Biochemist: A phenylalanine projects from a helix of our target, a bacterial DUF1476 domain-containing protein, toward a designed nanobody.

The target sequence is MSSFNDRKDAFENKFAHDEGLRFRVEARTCKLFGLWVAEQLGLNGADATTYAGEVVAANLEEAGFDDVKRKVRPDIDAKGLDISDHMLDTMLDQFAQTAKEQIMAE

The starting nanobody is QLQLVESGGGLVQAGGSMRLSCAASGFISDFLVGWHRQAPGKQRELVAKILKGATSYDDSVKGRFTISRDNTKNTVYLQMNSLKVEDTAVYYCAALDIESLGVTQYWGQGTQVTVSS

What surrounds that ring?

Structural biologist: Numbering sequentially along each chain, it is target F23, met by binder L32, H36, L46, K49 and L96. Nearby, the CDR3 backbone hydrogen-bonds to target R24, R28 and K31. Every structure and binding outcome here is computed, with nothing measured.

Biochemist: The first nanobody mutant combines S to N at position 56, L to Q at position 96 and V to P at position 103. What do the originals touch?

Structural biologist: S56 hydrogen-bonds to the backbone of target L60, L96 lies against target F23 and R24, and V103 meets target R24 and R28. Computed binding goes down, and no reliable pose emerges. Proline may disrupt the backbone hydrogen bond to R24, but any of the three could be responsible.

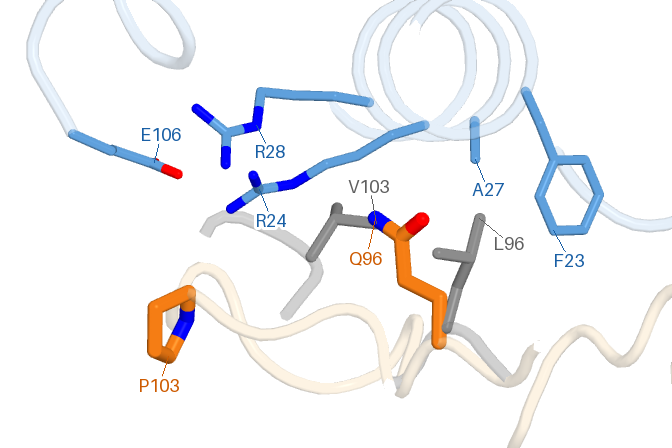
Replacements at 96 and 103, overlaid on the earlier pose near F23, R24 and R28, with old side chains gray, new ones orange and target residues blue. These views use one predicted model apiece and draw its polar contacts as dashes; only those that persist from model to model count as bonds in the text.

Biochemist: What about G to S at position 34, in CDR1?

Structural biologist: The glycine just grazes target F23. Serine brings a large predicted loss and leaves the docking uncertain. Even a small side chain may crowd the ring.

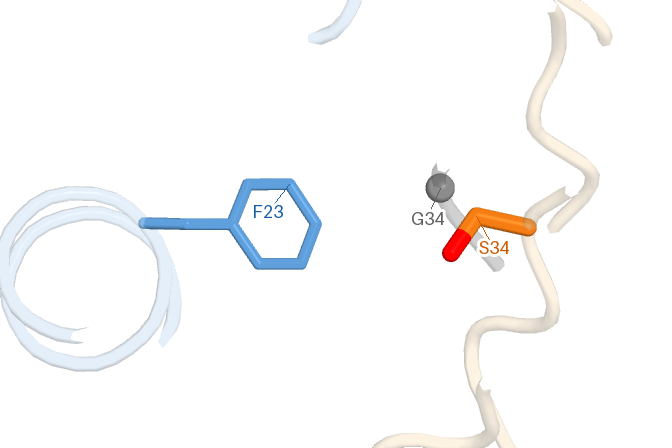
G to S at position 34, beside target F23.

Biochemist: And S to G at position 56, the CDR2 contact with target L60?

Structural biologist: Computed binding goes up, making this the best design so far. Glycine gives up the hydrogen bond and only brushes L60, so room may matter more than that bond.

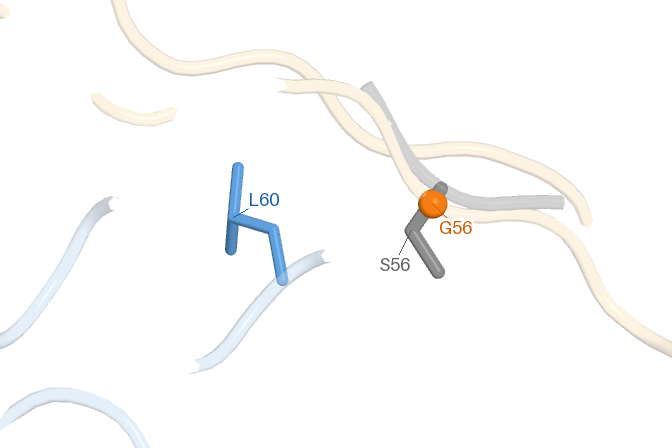
S to G at position 56, beside target L60.

Biochemist: Building on that, how does G to E at position 34 fare beside target F23?

Structural biologist: It is predicted to be severely damaging, with no dependable pose. As with serine, the ring probably needs the space glycine leaves.

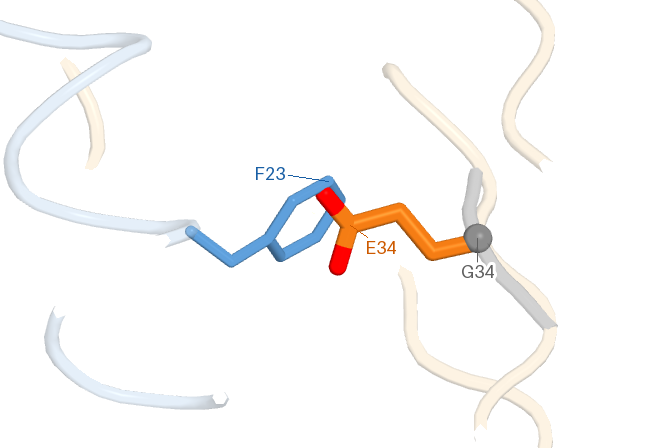
G to E at position 34, overlaid on the earlier pose near target F23.

Biochemist: What does K to W at position 49 do?

Structural biologist: This CDR2 lysine rests against target F23 and L60 and forms a salt bridge with target E26. Computed binding drops sharply. The nanobody docks differently, with tryptophan on target E54 and A57, suggesting that the indole cannot fit the lysine's slot.

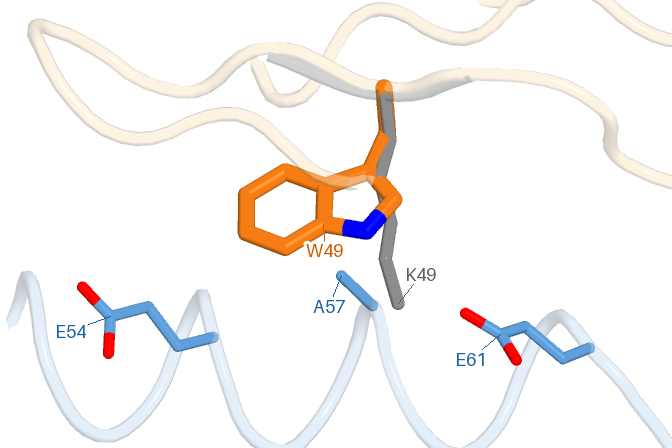
K to W at position 49 near target E54 and A57, with the old binder overlaid on the new pose.

Biochemist: Suppose we combine V to I at position 33, I to V at position 98 and G to A at position 102?

Structural biologist: V33 skims target F23, I98 contacts target K31 and V56, and the G102 backbone bonds to target R24. Computed binding is about level, so these are not kept. I33 has no consistent partner, while V98 and A102 retain their backbone hydrogen bonds, which may explain the tolerance.

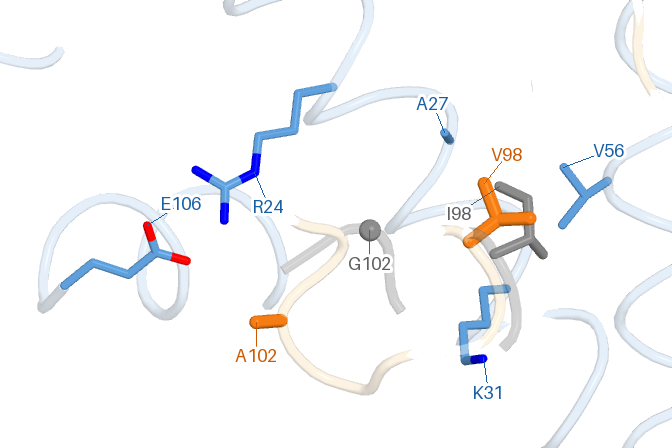
Replacements at 98 and 102, near target R24, K31 and V56.

Biochemist: And G to D at position 56, where glycine brushes target L60?

Structural biologist: That is predicted to destabilize the complex greatly, and no convincing pose remains. Aspartate may crowd L60 and repel target E61 and E62.

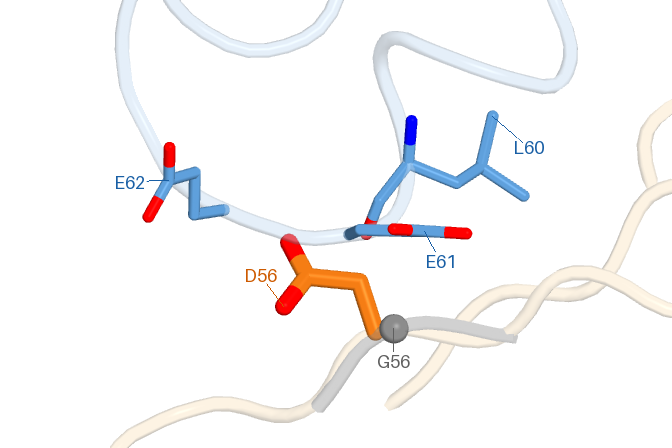
G to D at position 56, near target L60, E61 and E62.

Biochemist: How about L to F at position 96, in CDR3?

Structural biologist: The leucine sits on target F23 and R24. The predicted loss is large and the placement unreliable. Phenylalanine is also hydrophobic, so size or shape is the likely problem.

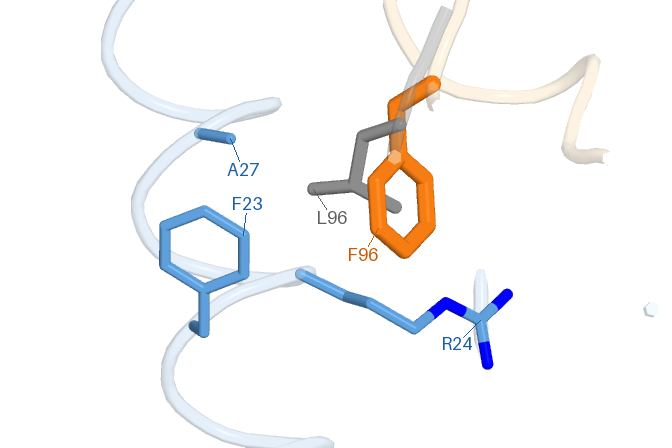
L to F at position 96, near target F23, R24 and A27.

Biochemist: What of A to V at position 54?

Structural biologist: This CDR2 alanine touches target A57 and L60. Valine is predicted to be tolerated, without gain, so alanine stays. Valine also reaches target E61, apparently to little effect.

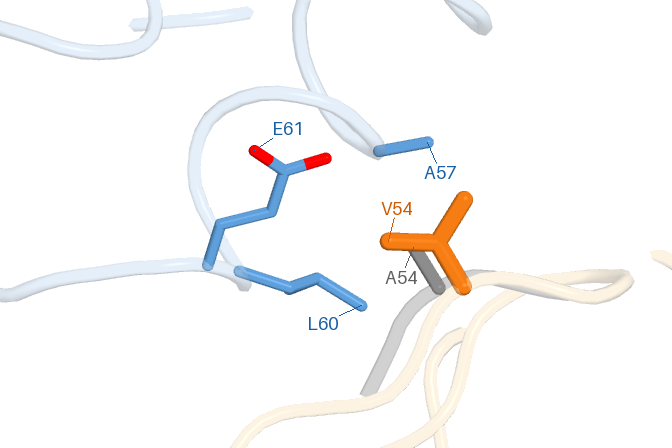
A to V at position 54, near target A57, L60 and E61.

Biochemist: And Q to R at position 105?

Structural biologist: The CDR3 glutamine leans on target R24. Computed binding goes far down, without a trustworthy pose. Repulsion between the two arginines is a plausible cause.

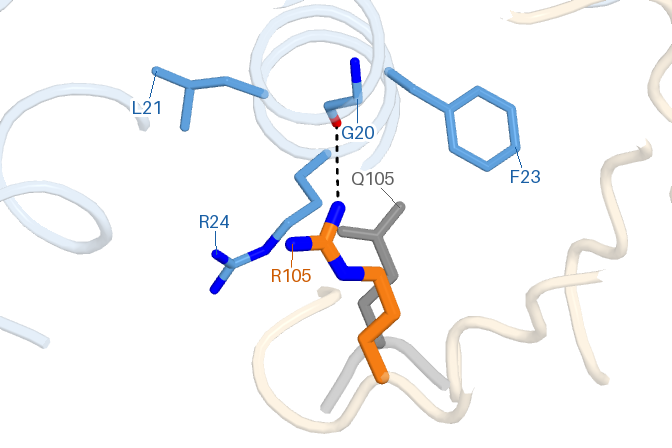
Q to R at position 105, near target G20 and R24.

Biochemist: Does V to Y at position 33 matter, given how lightly valine touches target F23?

Structural biologist: Computed binding hardly moves, and valine stays. Tyrosine makes equally faint contact, so this side chain probably points away from the interface.

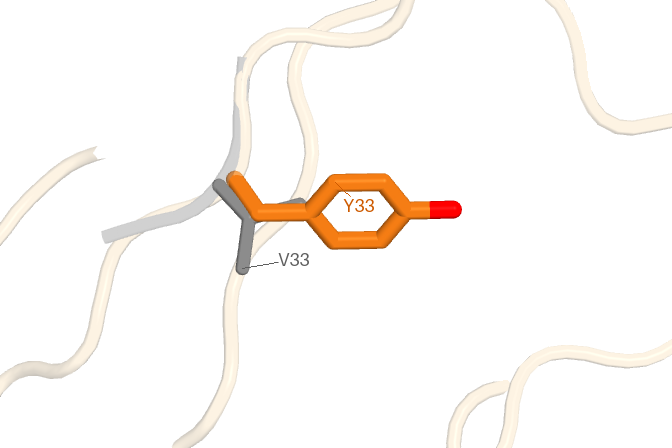
V to Y at position 33, with no target residue close enough to draw.

Biochemist: What about L to V at position 51?

Structural biologist: This CDR2 leucine covers target V56 and A57. Valine gives a predicted loss. It contacts target A57 and L60 but misses V56, perhaps because it is too short.

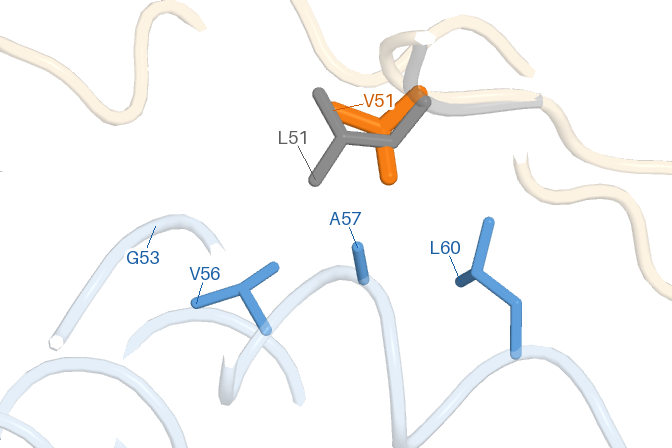
L to V at position 51, near target V56, A57 and L60.

Biochemist: And K to L at position 49, where lysine meets target F23, E26 and L60?

Structural biologist: Leucine is predicted to be very damaging, leaving the pose unresolved. Taken with tryptophan, this suggests that hydrophobicity cannot substitute for a slender, flexible chain with a charged tip.

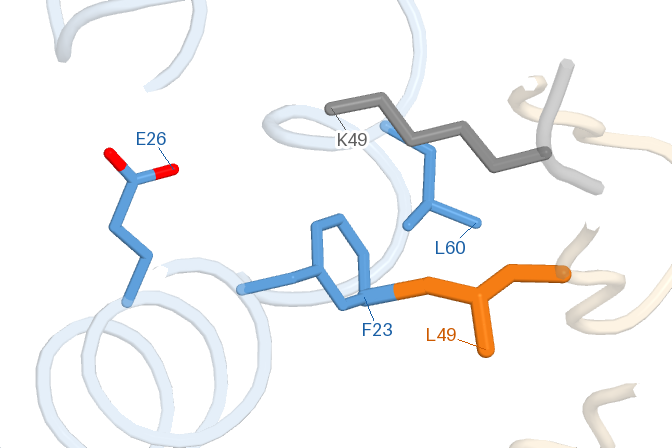
K to L at position 49, near target F23, E26 and L60.

Biochemist: What happens with L to T at position 101?

Structural biologist: This CDR3 leucine lies against target K31 and L32, while its backbone bonds to target R28. Threonine is predicted to be advantageous and joins the best design so far. It keeps the bond and sheds the packing, while binder V103 settles against R28. A smaller residue may let the loop seat better.

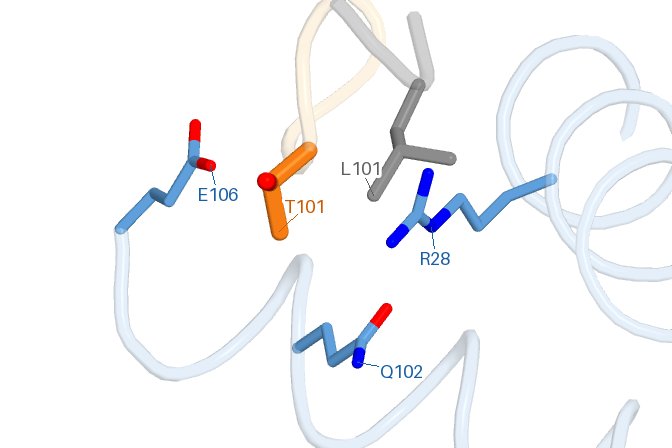
L to T at position 101 near target R28, with the old binder overlaid on the new pose.

Biochemist: How does L to F at position 51 fare, over target V56 and A57?

Structural biologist: Computed binding is essentially unchanged, so leucine stays. The ring adds target G53 and L60, but binder L32 loses its contact with L60, possibly offsetting that.

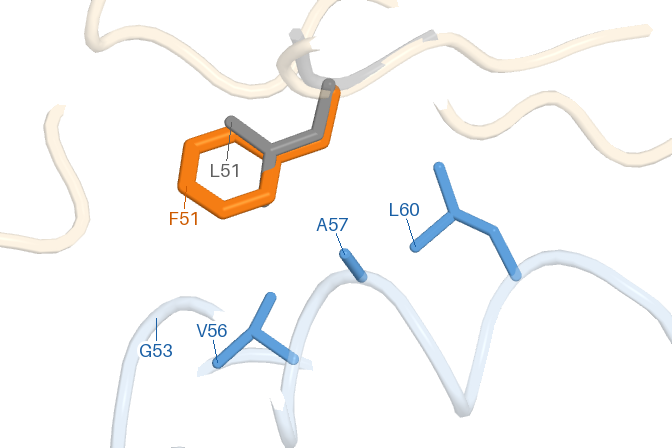
L to F at position 51, near target G53, V56, A57 and L60.

Biochemist: What about K to I at position 49, T to R at position 55 and G to Y at position 56 together?

Structural biologist: K49 now rests on target F23 and L60 without its salt bridge. T55 grazes target L60 and E61, and G56 grazes L60. There is a large predicted loss, with no credible pose. That fits the earlier sensitivity at 49 and 56, though the effects cannot be separated.

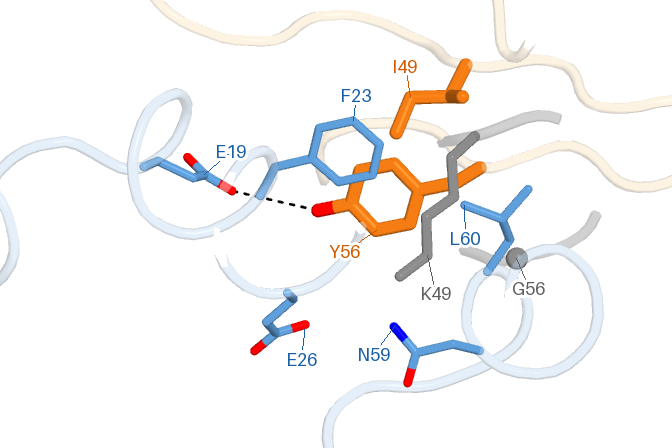
Replacements at 49 and 56, near target F23, E26 and L60.

Biochemist: And L to Y at position 96, against target F23 and R24?

Structural biologist: Computed binding falls steeply, and the docking is again uncertain. Like phenylalanine, tyrosine seems too bulky here.

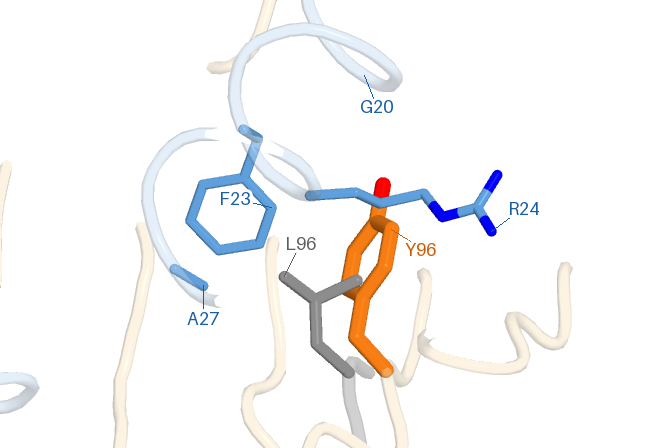
L to Y at position 96, near target F23, R24 and A27.

Biochemist: Another mutant has T to V at position 101, G to D at position 102 and Q to M at position 105. How does it do?

Structural biologist: The T101 and G102 backbones bond to target R28 and R24 respectively, and Q105 lies against R24. The trio is predicted to stabilize the complex, giving a new best design so far. V101 makes only light contact, the D102 backbone bonds to both arginines, and M105 lies along R24. Aspartate may suit this basic patch despite nearby target E106, but no single replacement can take the credit.

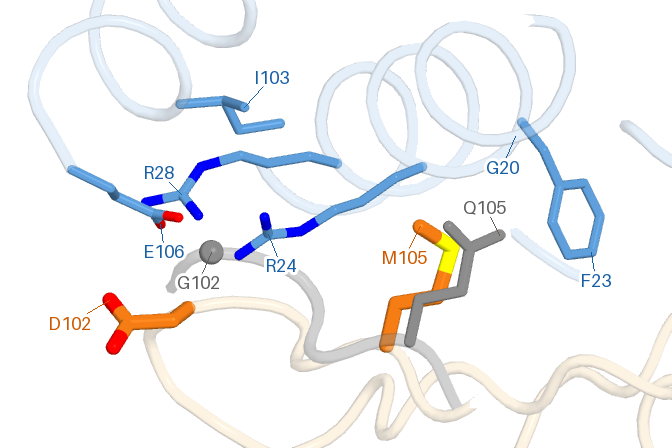
Replacements at 102 and 105, near target R24, R28 and E106.

Biochemist: On that background, what does L to F at position 51 do?

Structural biologist: Leucine still covers target V56 and A57. This time there is a predicted gain, and phenylalanine is kept. It again spans target G53, V56, A57 and L60, but now binder L32 also touches L60. That may help, though the ring's own contacts do not explain the difference.

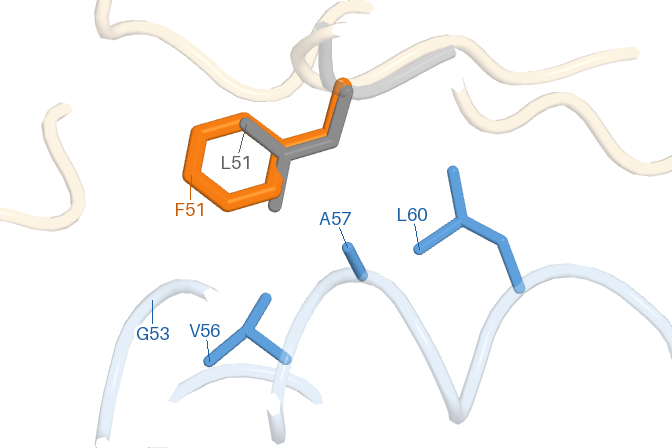
L to F at position 51, beside target G53, V56, A57 and L60.

Biochemist: Which design is best overall?

Structural biologist: That one, carrying F51, G56, V101, D102 and M105, with computed binding far above the start.

Its sequence is QLQLVESGGGLVQAGGSMRLSCAASGFISDFLVGWHRQAPGKQRELVAKIFKGATGYDDSVKGRFTISRDNTKNTVYLQMNSLKVEDTAVYYCAALDIESVDVTMYWGQGTQVTVSS

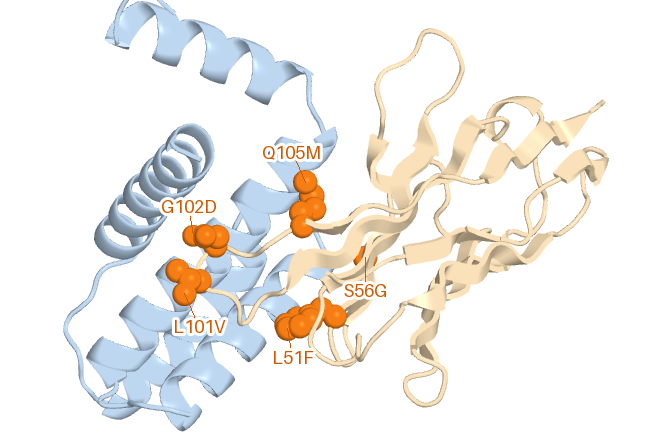
The final complex, with the target pale blue, the binder pale orange and side chains that differ from the start as orange spheres.

Biochemist: So what does this target want from a binder?

Structural biologist: The predictions favor a close fit around target F23, built from binder L32, H36, L46, K49 and L96, with G34 leaving room. At target V56, A57 and L60, they favor a large hydrophobic residue at position 51, alanine or valine at 54 and glycine at 56. They also favor a CDR3 backbone bonded to target R24, R28 and K31, with binder V101, D102 and M105 as a set. They disfavor serine or glutamate at 34, tryptophan or leucine at 49, valine at 51, aspartate at 56, aromatic rings at 96 and arginine at 105.